Engineer: A tryptophan on a helix near the target's end offers a broad aromatic face for a binder to lean on. The target is an AsmA-like C-terminal domain-containing protein from an unclassified Mesorhizobium, possibly just one domain of it.

The target sequence: MLLRFEGGVTHEAERLAQLGLTKNNAGWRPNQADFDSAAFKVIVGDAKFSRGGLPKGTIFDGMKVGNFEIKGGLSMLDSTYQLRLQTYRSLKTNMPLTIETTRPINPTFQNWLNRWGVLVPRQK

The starting binder, a 63-residue minibinder: QKVNLLELPDNILVKYFSSKEFVKYYKGMSKKDKKKIIDLIRNSPKYGKKADKYEKDLKKLDQ

Modelled complex:
């Protein structure tokens, strides 16, 4: 249990340092070739767009030998467009994805993550 | 939306195998293309010893 709540930025920075990760500030957005690909269709599904018509993108929290996504909080972690998109990006670039989270994980979503080789280490 | 399983990169195809969605798309493929999927499973080292099982499972779908 956290002794005090800090902003998500503070916790993220501490976990990145503990894991020896570099903060990733570069975003990525899928393009039409992604939307048309069989891989996108089976991993992500339908493309989503922001207001104004830009494809919704994603940013990994950290990088080292692979991609990291840090999900704090206590609510159930469910399948989201963000996590499916990150999984696709990870597989497309052949870089493993690790999701470090304190949240309980929806069992159906955990099975999906396992299928795609997404690593979900146990929280300590 | 329409999916051609032969367009999947090998690292993705090997992970997608046996899902309900994979089976749906496989059943809709031509006999020629189904053979290509089976050949990919046989030739890809990522399936390892599971290649025999997956090939058998797919051939049952063709009966």
């Amino acid at each position: 249990m956290l002794l005090r709540f800090e902003g998500g930025v503070t916790h993220e920075a501490e976990r990145l340092a503990q894991l020896g990760l570099t903060k990733n500030n570069a975003g990525w957005r899928p393009n039409q070739a992604d939307f048309d690909s069989a891989a996108f269709k089976v991993i992500v599904g339908d493309a989503k767009f922001s207001r104004g018509g830009l494809p919704k993108g994603t940013i990994f929290d950290g990088m080292k030998v692979g991609n990291f996504e840090i999900k704090g909080g206590l609510s159930m972690l469910d399948s989201t467009y963000q996590l499916r998109l990150q999984t696709y990006r990870s597989l497309k670039t052949n870089m493993p994805l690790t999701i470090e989270t304190t949240r309980p994980i929806n069992p159906t979503f955990q099975n999906w993550l396992n299928r795609w080789g997404v690593l979900v280490p146990r929280q300590k | 939306q329409k999916v051609n399983l032969l367009e999947l990169p090998d690292n993705i195809l090997v992970k997608y195998f046996s899902s309900k969605e994979f089976v749906k798309y496989y059943k809709g493929m031509s006999k020629k293309d189904k053979k290509k999927i089976i050949d990919l499973i046989r030739n890809s080292p990522k399936y390892g010893k599971k290649a025999d099982k997956y090939e058998k499972d797919l051939k049952k779908l063709d009966q």

Analyst: Every structure and binding outcome here is computed, not measured. Each candidate makes one or more swaps in the incumbent, the best binder so far, and is compared with it.

Engineer: Evaluate I12V: better binder, worse binder, or equivalent?

Analyst: Worse, by prediction, so the start remains the incumbent. Valine trims a carbon from this position in the binder's first helix, but neither version has a reliable pose, so contacts cannot explain the loss.

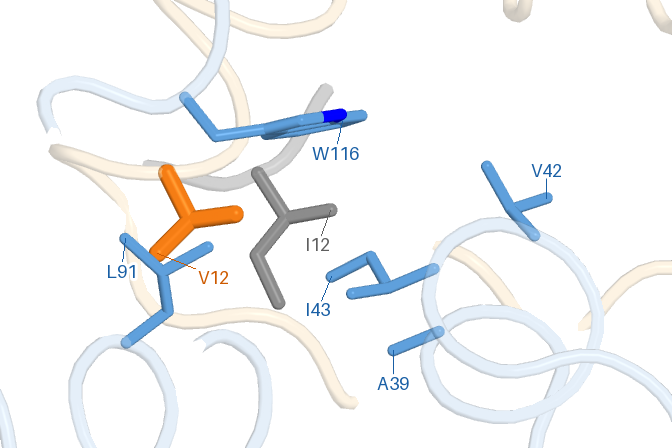
I12V near target A39, V42, I43, L91 and W116, with the old side chain gray, the new one orange and target residues blue. Dashes in these pictures mark polar contacts in a single prediction; the description keeps to bonds found in a majority of the models.

Engineer: Up, down, or flat: how does D62E affect binding?

Analyst: Up, in the model, and this becomes the incumbent. The binder now settles into a pose, yet the longer acid in its fourth helix makes no lasting target contact, leaving the gain unexplained.

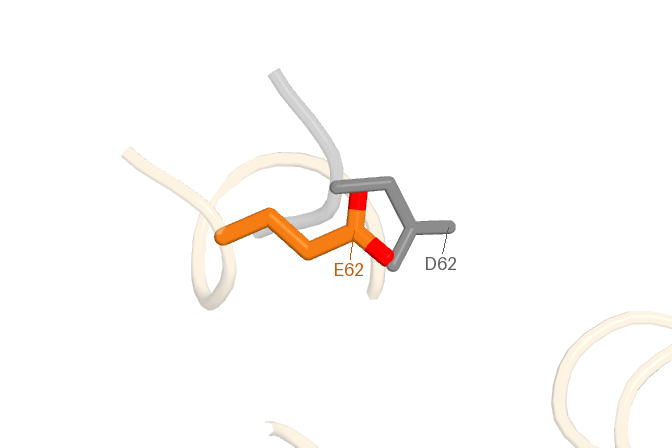
D62E, with the old binder laid onto the new pose and no target residue close enough to draw.

Engineer: Weaker or stronger: the binder with E7K, L8D, K15R and Y16H?

Analyst: Predicted far weaker, with no dependable pose. In the incumbent, E7 grazes target A38, L8 rests on target A38 and A39, K15 on target L91 and W116, and Y16 on target V42 and W116. Adding charge at 8 and shrinking the ring at 16 may spoil that nonpolar packing, though no swap is isolated.

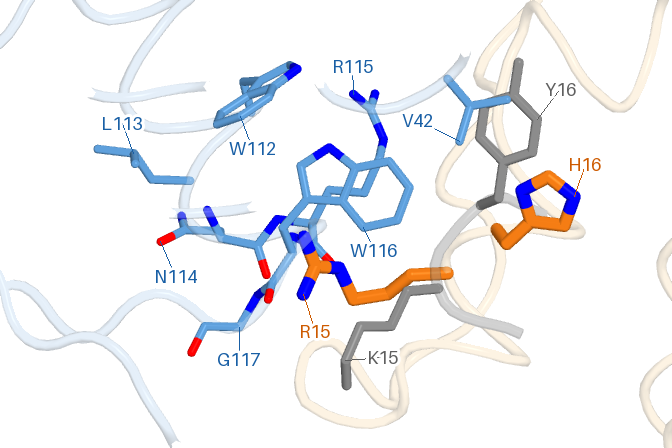
Y16H and K15R laid onto the earlier pose, near target V42, R115 and W116.

Engineer: With I12V, does the current incumbent still hold onto the target as well?

Analyst: No, it is expected to hold far less well, and the pose dissolves. Binder I12 nestles against target I43, L91 and W116. In this sequence, losing one carbon may leave that hydrophobic cluster too loosely packed.

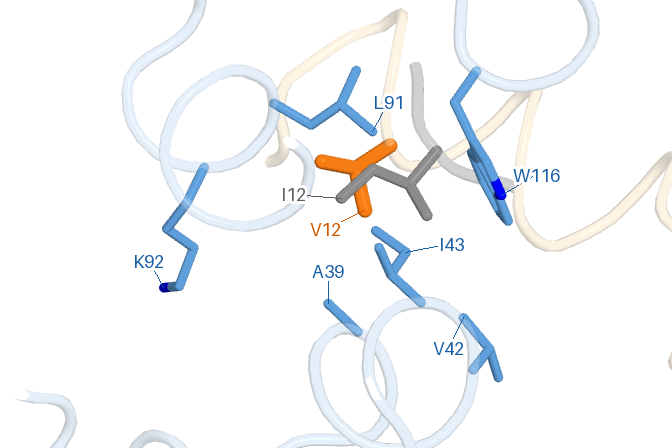
I12V laid onto the earlier pose, near target I43, L91 and W116.

Engineer: Rate Q1Y, N4M, E7L and K15F as a modification to binding.

Analyst: Very harmful, most likely, and no clear pose survives. Binder Q1 lies against target K41, while N4 and E7 skim target A38. Phenylalanine may fit target L91 and W116 less easily than lysine's flexible stem does, but any of the four could be responsible.

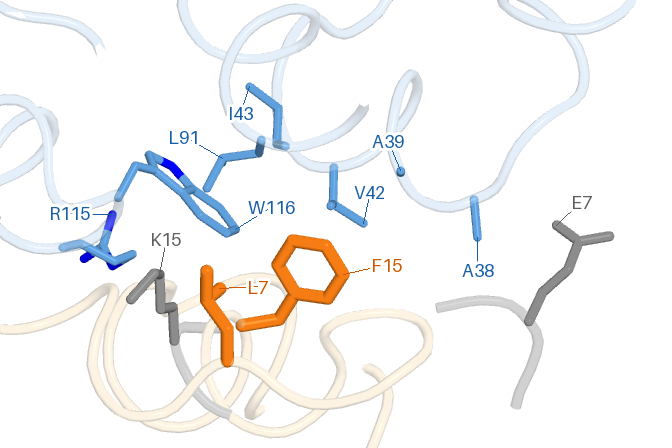
K15F and E7L laid onto the earlier pose, near target A38, L91 and W116.

Engineer: What's the likely effect of V3I, F17M and L61I?

Analyst: Likely a large gain in binding, making this the incumbent. In the binder's opening loop, V3 touches target A38, K41 and V42; the larger I3 keeps only the last two. Positions 17 and 61 have no steady target contact before or after, so the contacts don't account for the gain.

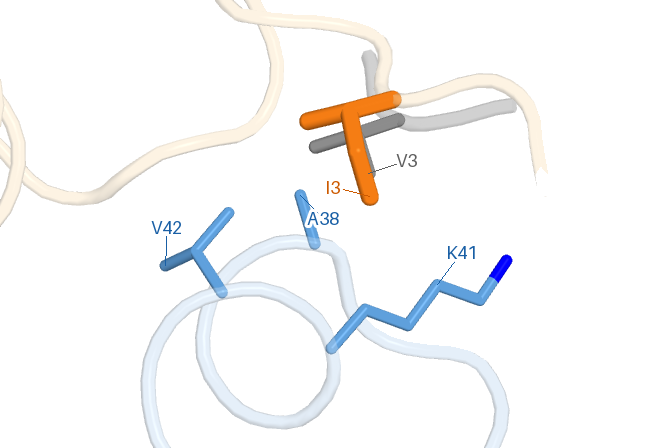
V3I beside target A38, K41 and V42.

Engineer: Evaluate N4K, N11H, I12L and S18Q: better, worse, or equivalent?

Analyst: Far worse, as predicted, with no trustworthy pose. The incumbent's N11 hydrogen-bonds to the backbone of target L91, and its S18 to target R115. Such bonds depend on reach and angle, which both replacements alter. Leucine also reshapes the packing at 12, and lysine adds charge near target A38, so the cause is unresolved.

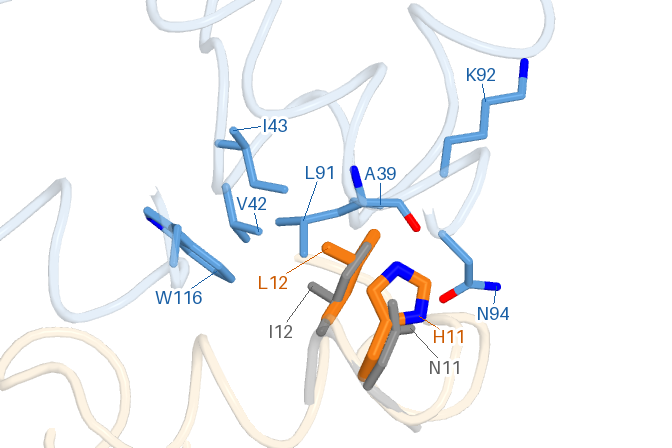
I12L and N11H laid onto the earlier pose, near target I43, L91, N94 and W116.

Engineer: Up, down, or flat for N11H, I12Y, K15E and S19R?

Analyst: Sharply down in the prediction, and the pose is lost. Tyrosine may crowd the space among target I43, L91 and W116, while arginine puts a positive charge where binder S19 meets target R115. The backbone bond from 11 and the packing from 15 are also at risk.

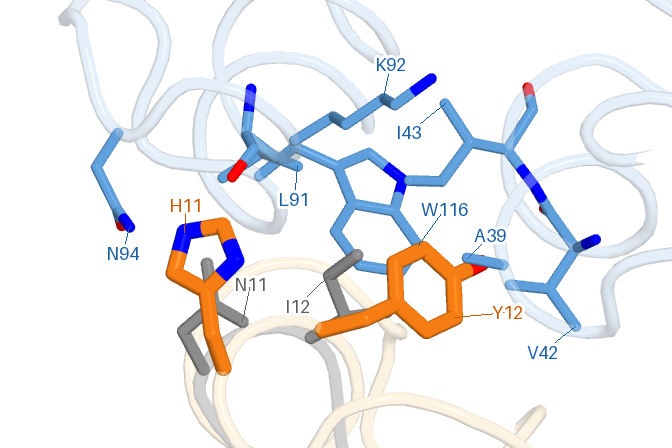
I12Y and N11H laid onto the earlier pose, near target I43, L91, N94 and W116.

Engineer: Weaker or stronger: the binder with Y16I?

Analyst: Much weaker, the model says, without a settled pose. Binder Y16, in the first helix, spans target V42 and W116. Isoleucine is hydrophobic but shorter and branched, which suggests that tyrosine's shape and reach matter.

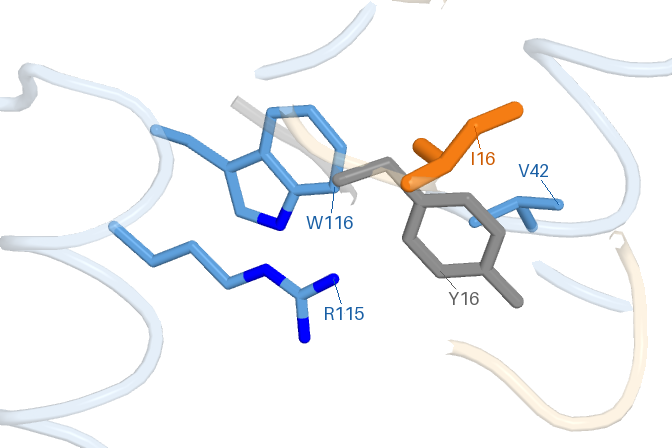
Y16I beside target V42, R115 and W116.

Engineer: With I12V, V23A, I37L and K50Y, does it hold on as well?

Analyst: Yes, and even better by prediction, so it becomes the incumbent. V12 keeps isoleucine's contacts with target I43, L91 and W116 and adds target A39, which binder P9 now reaches too. The other three positions stay off the interface. Valine fares badly alone in earlier incumbents, so its fit seems to depend on the surrounding sequence, and no single swap earns the credit.

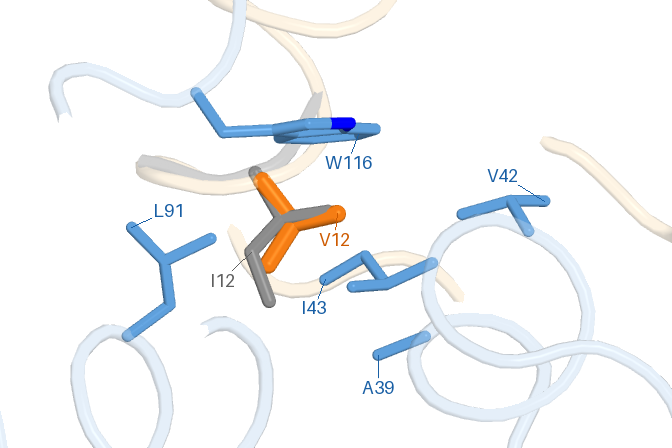
I12V among target A39, V42, I43, L91 and W116.

Engineer: Rate G28S as a modification to binding.

Analyst: Neutral, most likely, so the incumbent stays. Neither glycine nor serine at this spot in the binder's second helix engages the target.

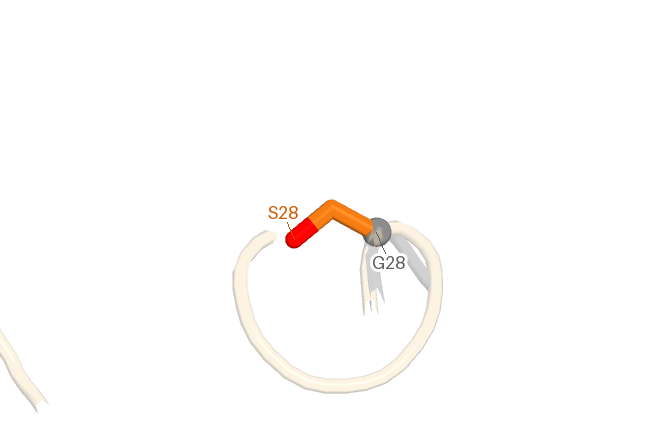
G28S, with no target residue close enough to draw.

Engineer: What's the likely effect of L8K, Y16F and K46Y?

Analyst: Likely a large loss in binding, with a different pose. Position 8 lets go of target A38 and A39. F16 leaves target V42 and W116 for target S90, L91, N94, M95, P96 and G117, and Y46 picks up target Q110 and N114. These new contacts apparently don't make up for the original arrangement.

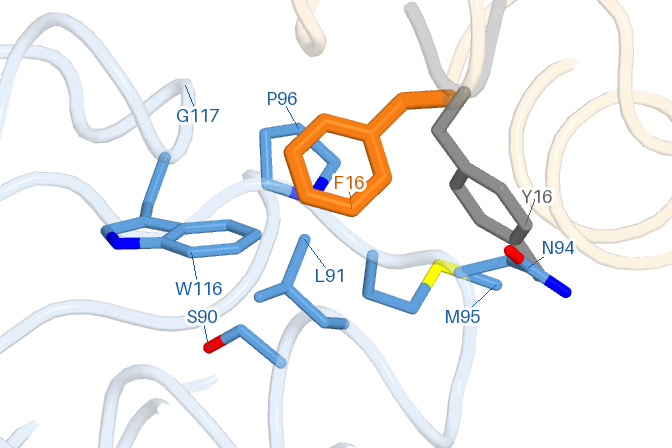
Y16F, with the old binder laid onto the new pose, near target L91, N94, M95 and P96.

Engineer: Evaluate D39N: better, worse, or equivalent?

Analyst: Equivalent, as computed, and the incumbent stays. The swap removes a charge from the binder's third helix, where neither residue keeps contact with the target.

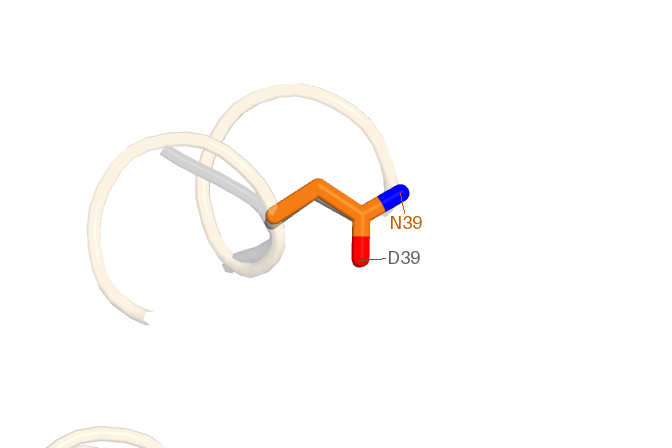
D39N, with no target residue close enough to draw.

Engineer: Up, down, or flat for E7S, L8F, V12A and K46S?

Analyst: Predicted well down. Of valine's four target partners, A12 keeps only L91, suggesting alanine is too small. Binder I3, P9 and S18 also lose their contacts with target K41, A39 and R115, respectively. F8 adds target V42, and binder N11 and K15 gain packing, but that seems insufficient.

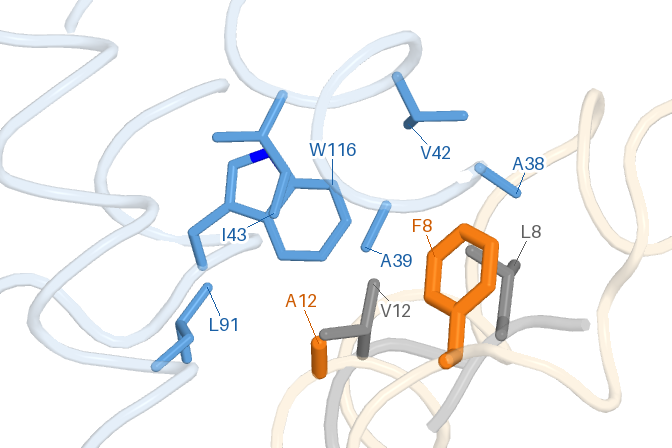
V12A and L8F near target A38, A39, V42, I43, L91 and W116.

Engineer: Weaker or stronger: the binder with L8K?

Analyst: Far weaker, by prediction, with no convincing pose. L8, in the binder's opening loop, covers target A38 and A39. Their methyl groups offer a charge no partner, which probably explains the loss and fits the earlier candidates carrying lysine or aspartate here.

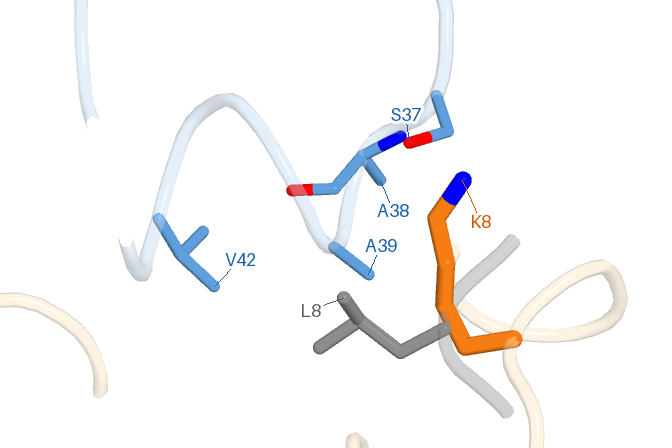
L8K laid onto the earlier pose, near target S37, A38, A39 and V42.

Engineer: With N11F, Y16W and S19Y, does it hold on as well?

Analyst: No, its modelled hold is far poorer, and the pose is gone. Phenylalanine cannot make binder N11's hydrogen bonds to target N94 and the L91 backbone. The larger rings at 16 and 19 may also crowd target W116 and R115.

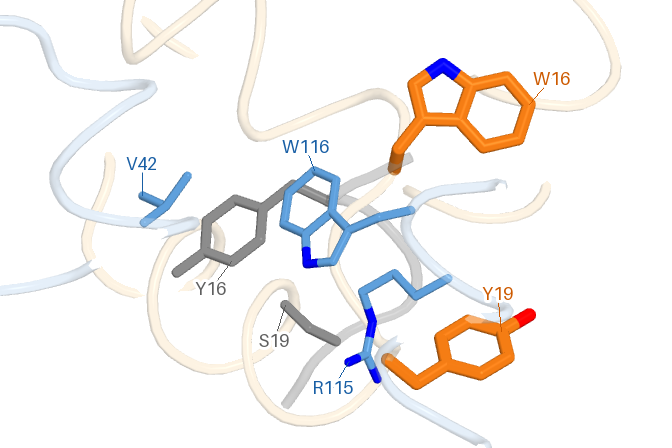
Y16W and S19Y laid onto the earlier pose, near target V42, R115 and W116.

Engineer: Rate Q1F, E7D and N11W as a modification to binding.

Analyst: Very harmful, most likely. F1 packs against target K41 and G45, and D7 still only brushes target A38. W11 trades both hydrogen bonds for packing on target A39, L91 and K92, while binder L8 loses target A39 and V12 loses target I43. The bulky ring plausibly displaces its neighbors, though it isn't tested alone.

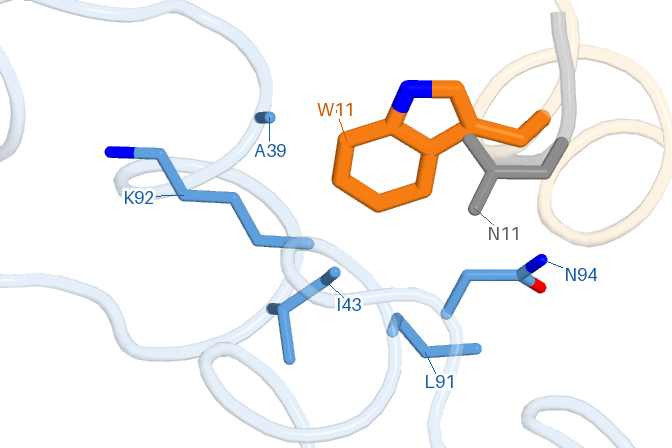
N11W near target A39, I43, L91, K92 and N94.

Engineer: Which design comes out best?

Analyst: The one carrying V3I, I12V, F17M, V23A, I37L, K50Y, L61I and D62E. It is predicted to bind far better than the start, with a confident interface.

Its sequence: QKINLLELPDNVLVKYMSSKEFAKYYKGMSKKDKKKLIDLIRNSPKYGKYADKYEKDLKKIEQ

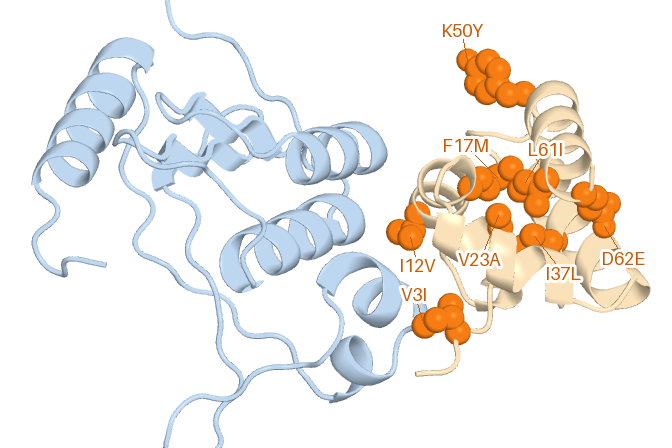
The final complex, with the target pale blue, the binder pale orange and side chains that differ from the start as orange spheres.

Engineer: So what does this target want from a binder?

Analyst: The predictions favor close nonpolar packing from the binder's opening loop and first helix. I3 lies on target K41 and V42, L8 covers target A38 and A39, and P9 adds to the latter. Position 12 suits a branched residue among target I43, L91 and W116, with the choice of valine or isoleucine depending on context. Lysine at 15 and tyrosine at 16 both lean on target W116.

Small polar residues complete the interface: N11 bonds to target N94 and the L91 backbone, while S18 and S19 meet target R115.

The clearest things to avoid are lysine at 8 and isoleucine at 16. Rings at 11, and alanine, leucine or tyrosine at 12, also fare poorly, though only alongside other swaps. Every predicted gain includes swaps away from the interface, so those positions deserve attention even when contacts cannot explain their effect.